A binder for this site on glucosamine 6-phosphate N-acetyltransferase from Hexamita inflata has to cover a helical patch of aliphatic side chains, prolines and a tyrosine while accommodating the carboxylates, amides and loop backbone around it. Burying nonpolar surface is generally favorable, but a polar group that loses its water needs a new partner.

Target sequence: MAIVREAQLEDLIYLPPILAQLTSVGNVDQQQLTAFYDEIKTNKNHIIYVVELNETIIGCATLLIEPKIIHQCSKAGHIEDVVIDKQYRKRGYGKQLITHLLHEGEKRGCYKIILDSESDVSNFYAKCGMGPKQQCMALYFNKK

The starting design is a 75-residue minibinder that faces the site with four strands: MIRRRKLEDPKGRRYAAAILRVEDNLTIYLFNKEKKEIIANFRKNIKDKSDEEVDEVIEKMIEKVEELIEKEAKE

All structures and outcomes here are predictions from a model, and none has been checked by experiment.

## Round 1: L20Y

The L20Y variant's predicted affinity rises above that of the starting design. Leu20, on the binder's second strand, touches the target's Pro17, whereas tyrosine covers both Pro16 and Pro17. Aromatic faces pair well with proline rings, which may explain the gain. Elsewhere, binder Val22 gives up its contact with Pro16, and binder Arg4 adds a hydrogen bond to the backbone of target Ile57. This variant becomes the working design.

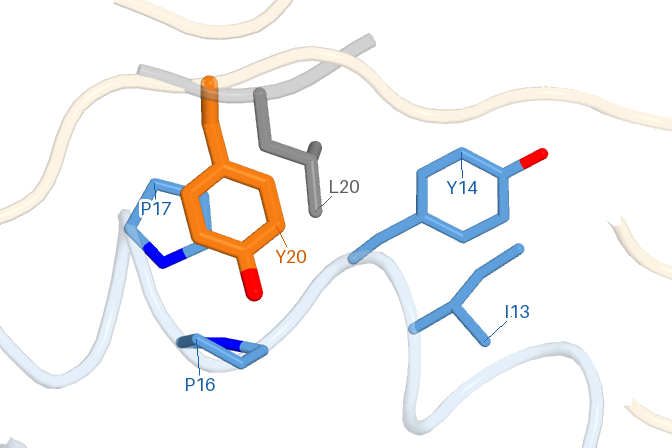
L20Y with target Ile13, Tyr14, Pro16 and Pro17, showing the old side chain in gray, the new one in orange and the target's residues in blue. Each close-up shows one of several predicted models, with close polar atoms joined by dashes; a bond that most other predictions lack is treated as absent in the text.

## Round 2: A18K

In the A18K variant, predicted recognition of the target is far poorer. Ala18, on the binder's second strand, sits against target Ile13 and Tyr14, and with lysine there no reliable complex emerges. A long, charged side chain probably fits badly in this largely nonpolar spot. Alanine stays.

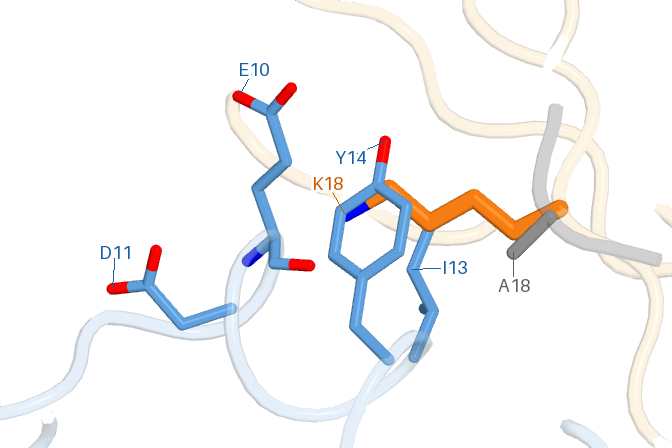
A18K overlaid on the earlier design's pose, with target Glu10, Asp11, Ile13 and Tyr14.

## Round 3: F31H and R43H

Compared with the working design, the binder carrying F31H and R43H shows a large loss of computed affinity. Its third-strand Phe31 normally rests on target Leu9 and Glu10, while its fourth-strand Arg43 lies along target Asn27 and hydrogen-bonds to the Val28 backbone. The variant cannot be placed with confidence and is dropped. Histidine is more polar than phenylalanine and shorter than arginine, so either substitution could be responsible.

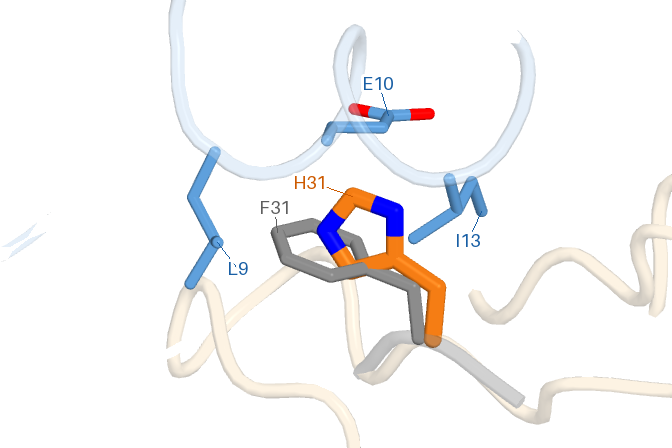
F31H overlaid on the earlier design's pose, with target Leu9, Glu10 and Ile13.

## Round 4: V22I and I38Q

The V22I/I38Q variant is predicted to perform far worse than the working design. Binder Val22, on the second strand, touches target Pro17 and Ala20, and binder Ile38, on the fourth, nestles among target Leu9, Ile13, Gln30 and Leu33. The variant has no dependable binding mode and is set aside. An amide in that mostly hydrophobic cluster is a plausible cause, though this round cannot separate the substitutions.

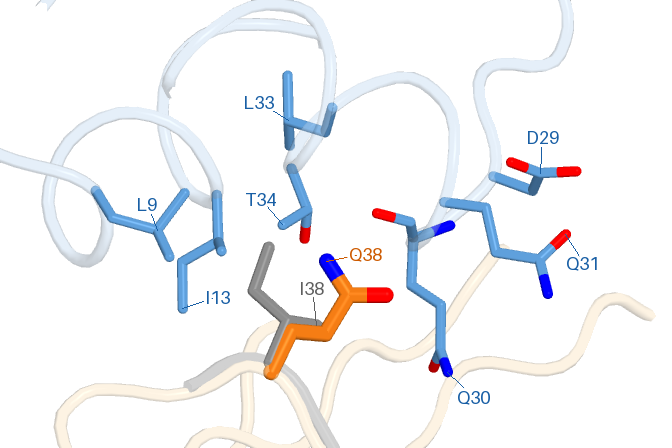
I38Q overlaid on the earlier design's pose, with target Leu9, Ile13, Gln30 and Leu33.

## Round 5: Y29S and F31K

Together, Y29S and F31K sharply weaken modelled binding. Tyr29, on the binder's third strand, contacts target Ile13, Gln30 and Leu33 and hydrogen-bonds to the Val28 backbone. The variant's contacts are too uncertain to describe, but serine removes most of that side chain and lysine replaces the nearby Phe31 ring with a charge, probably stripping nonpolar cover from the target helices. Neither is kept.

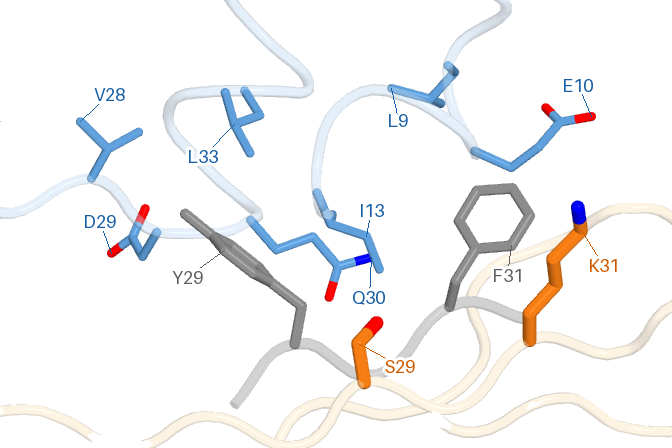
Y29S and F31K with target Leu9, Glu10, Ile13, Val28, Gln30 and Leu33.

## Round 6: Y29R and F31L

The Y29R/F31L variant's expected affinity sinks far below that of the working design, which is retained. Again the binder finds no convincing position. Leucine keeps binder position 31 hydrophobic but may cover target Leu9 less well, and arginine would bring a charge toward target Ile13 and Leu33. Either or both could account for the loss.

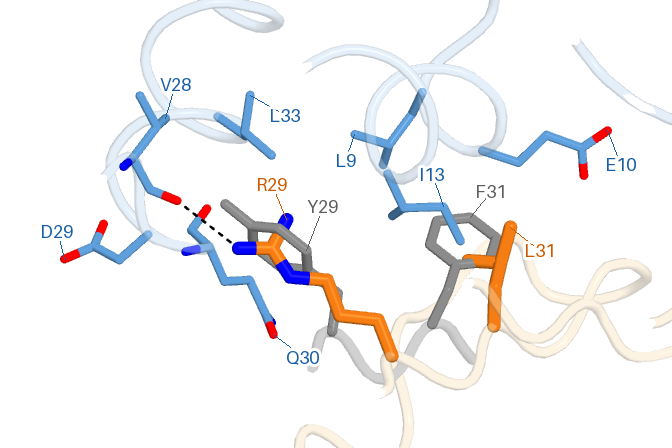
Y29R and F31L with target Leu9, Glu10, Ile13, Val28, Gln30 and Leu33.

## Round 7: V22I and I38L

In the V22I/I38L variant, predicted recognition is about unchanged. Binder Ile22 adds target Pro16 to the contacts valine made, while binder Leu38 holds target Ile13, Gln30 and Leu33 but loses Leu9. The effects may be small or may cancel, and the pair is not carried forward. Because this variant differs from round 4 only at position 38, the earlier collapse points to glutamine.

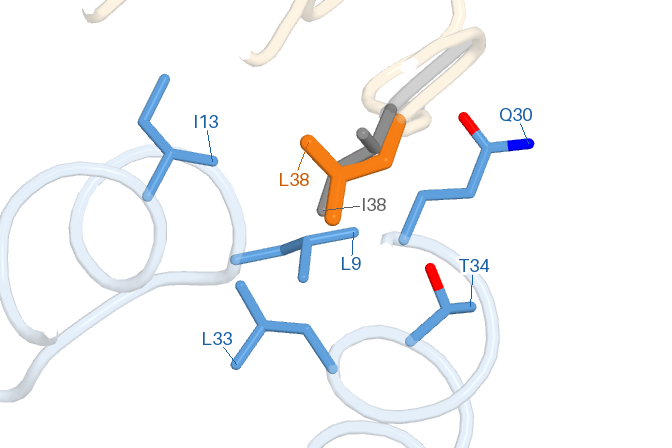
I38L with target Leu9, Ile13, Gln30, Leu33 and Thr34.

## Round 8: V22I and Y29L

Relative to the working design, the binder carrying V22I and Y29L shows a large gain in predicted affinity. Its Ile22 again spans target Pro16, Pro17 and Ala20. Its Leu29 keeps only target Ile13, giving up tyrosine's other contacts and hydrogen bond, so the contacts alone do not explain so large a gain. A compact aliphatic side chain may let the sheet settle more comfortably, but neither substitution is tested alone. Both enter the working design.

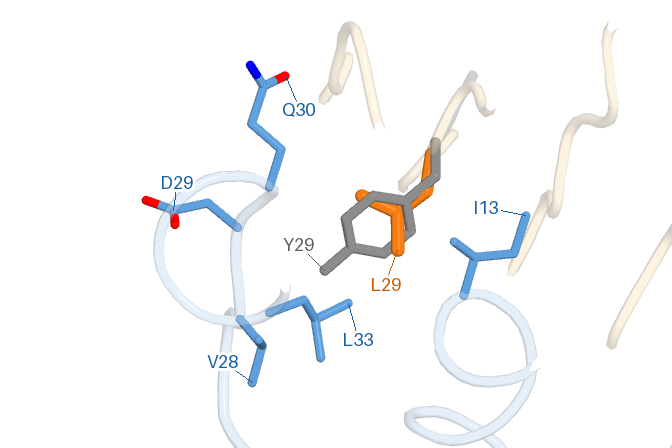
Y29L with target Ile13, Val28, Asp29, Gln30 and Leu33.

## Round 9: A18L and I38W

Against the target, the A18L/I38W variant performs far worse in the model than the working design. Binder Ala18 and Ile38 both touch target Ile13, and enlarging them leaves no trustworthy complex. Since both replacements are hydrophobic, crowding at one or both positions seems likelier than a polarity mismatch. The pair is discarded.

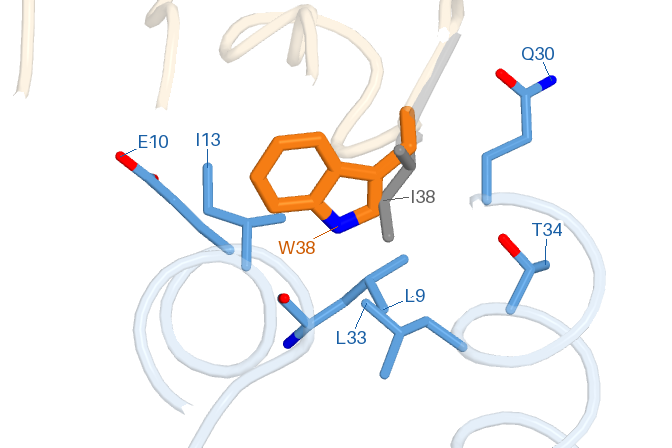
I38W overlaid on the earlier design's pose, with target Leu9, Ile13, Gln30 and Leu33.

## Round 10: A16R and L26A

The computed effect of A16R with L26A is to strengthen binding. Binder position 16, on the second strand, only grazes target Glu10, Ile13 and Tyr14 before and after, and position 26, on the third, makes no lasting target contact in either form. The contacts offer no explanation, although arginine might be attracted to the acidic surface from a distance. Both substitutions are kept.

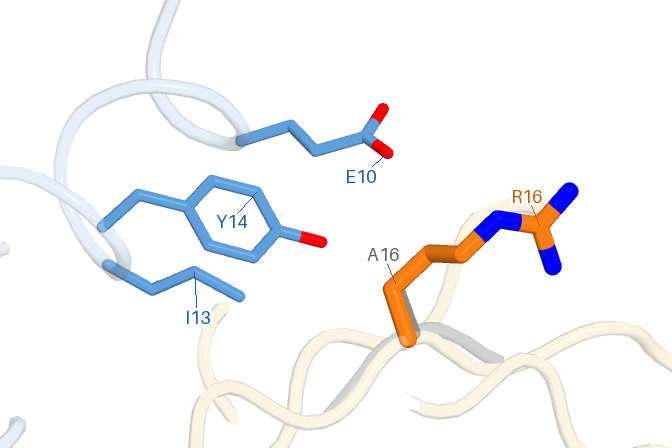
A16R with target Glu10, Ile13 and Tyr14.

## Round 11: I2Q and A18F

The I2Q/A18F variant's predicted affinity falls far below the working design's. Ile2, in a binder loop, leans on target Pro17 and Ile18. Glutamine would make that contact polar, while phenylalanine at binder position 18 may crowd target Ile13 and Tyr14. No credible bound arrangement is found, as in the other variants that enlarge Ala18, but I2Q may share the blame. Neither is adopted.

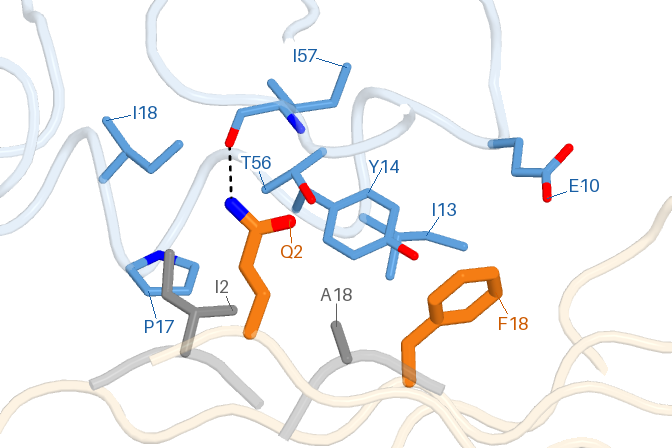
I2Q and A18F with target Ile13, Tyr14, Pro17 and Ile18.

## Round 12: K36H and R43W

With K36H and R43W, modelled recognition of the target is poorer. Binder position 36, on the fourth strand, only brushes target Leu9 with either residue. Binder Trp43 loses arginine's contact with target Asn27 and its hydrogen bond to the Val28 backbone. That loss is the likelier cause, and a new contact between binder Leu29 and target Leu33 apparently does not offset it. The working design stands.

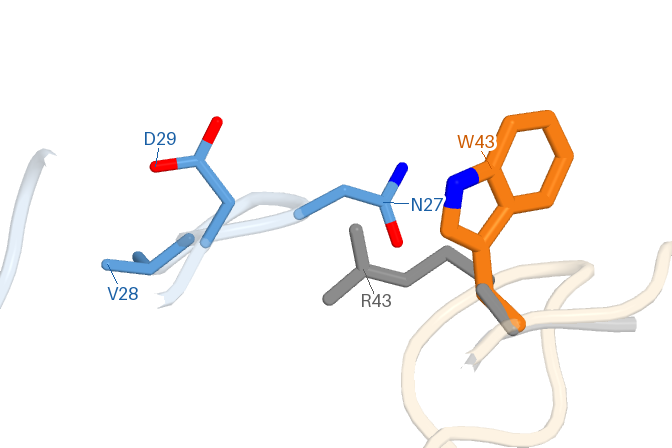
R43W with target Asn27, Val28 and Asp29.

## Round 13: S50T

The binder carrying S50T shows essentially no change in predicted affinity. Neither serine nor threonine in this binder loop steadily engages the target, and a contact between binder Met1 and target Gln87 disappears without evident cost. Serine is retained.

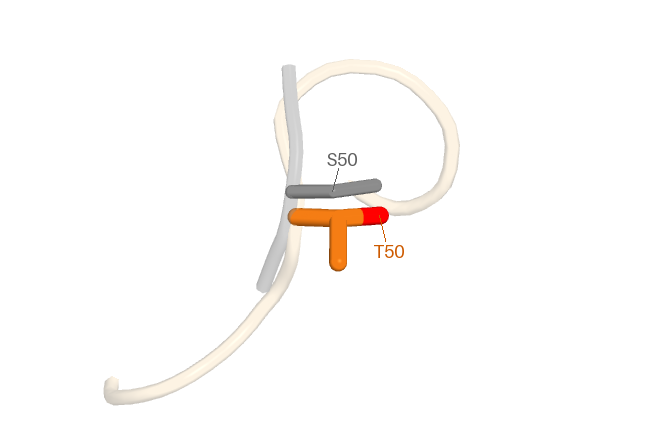
S50T, with no target residue near enough to be drawn.

## Round 14: A17Y and K33N

The A17Y/K33N variant is expected to perform far worse than the working design. On the binder's second strand, Tyr17 only skims target Ile13 and Tyr14, as alanine does. In a binder loop, Asn33 loses lysine's salt bridge to target Glu10, although binder Arg16 now touches that glutamate. The missing charge pair, the added bulk or both may be at fault, and the variant is dropped.

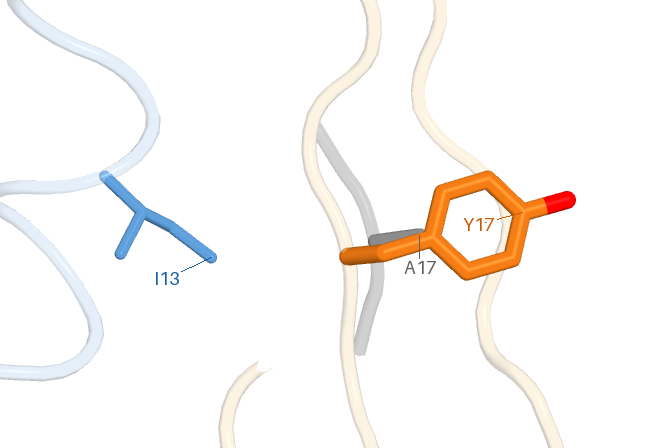
A17Y with target Ile13.

## Round 15: A17H

A17H alone greatly weakens predicted binding. The backbone of binder His17 gains a hydrogen bond to target Tyr14, and binder Arg16 forms a salt bridge with target Glu10. However, binder Arg4 loses its hold on target Thr56 and the Ile57 backbone, and binder Met1 leaves target Gln87. A bulky residue at 17 may shift how the sheet sits, which would also fit round 14. Alanine stays.

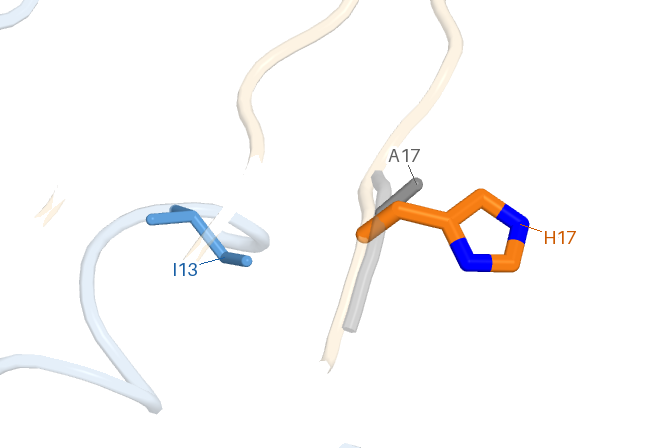
A17H with target Ile13.

## Round 16: N41T

The N41T variant's computed affinity rises above the working design's. On the binder's fourth strand, Thr41 preserves asparagine's contact with target Asp29 and its backbone-mediated hydrogen bonds with Gln30, and adds another hydrogen bond to that glutamine. Binder Leu29 also reaches target Asp29 and Leu33, while binder Ala40 loses its backbone bond to Gln30. Threonine favors strands and may steady this edge of the interface. It is carried forward.

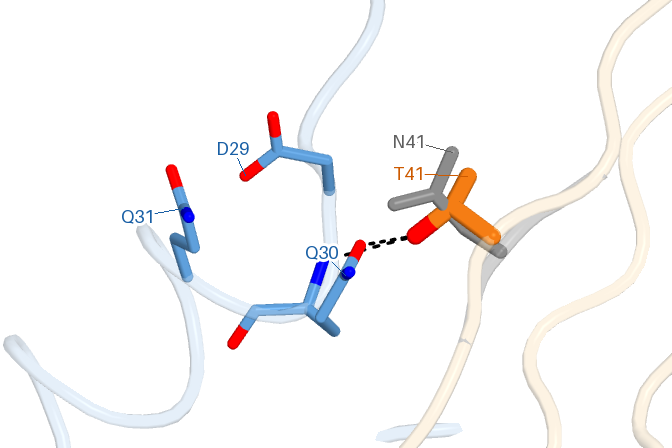
N41T with target Asp29, Gln30 and Gln31.

## What this target wants

The best design overall combines A16R, L20Y, V22I, L26A, Y29L and N41T. It is predicted to bind far better than the starting design, and its interface is modelled with confidence.

Final sequence: MIRRRKLEDPKGRRYRAAIYRIEDNATILLFNKEKKEIIATFRKNIKDKSDEEVDEVIEKMIEKVEELIEKEAKE

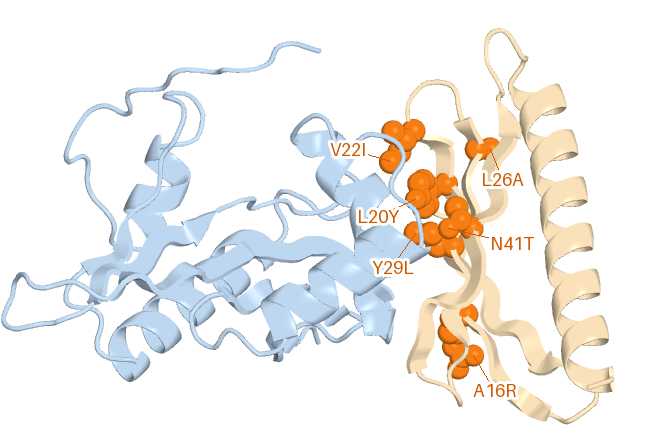
The whole final complex, with the target in pale blue, the binder in pale orange and the side chains that differ from the start as orange spheres.

The predictions favor a closely fitted nonpolar center around target Ile13, formed by a small binder residue at 18, leucine at 29, phenylalanine at 31 and isoleucine, or possibly leucine, at 38. Over the target's Pro16 and Pro17, they favor tyrosine at binder position 20, flanked by branched aliphatic residues at 2 and 22.

At the rim, the preferred design supplies polar partners. Binder Lys6 and Lys33 pair with target Glu55 and Glu10, binder Arg4 and Arg43 reach the target backbone at Ile57 and Val28, and binder Asn25 and Thr41 hydrogen-bond to target Asn27 and Gln30. Of these, only position 41 is probed on its own.

The predictions disfavor charged or strongly polar side chains in the center, bulk at binder positions 17 and 18, and variants that give up Lys33 or Arg43, though much of this evidence comes from paired substitutions.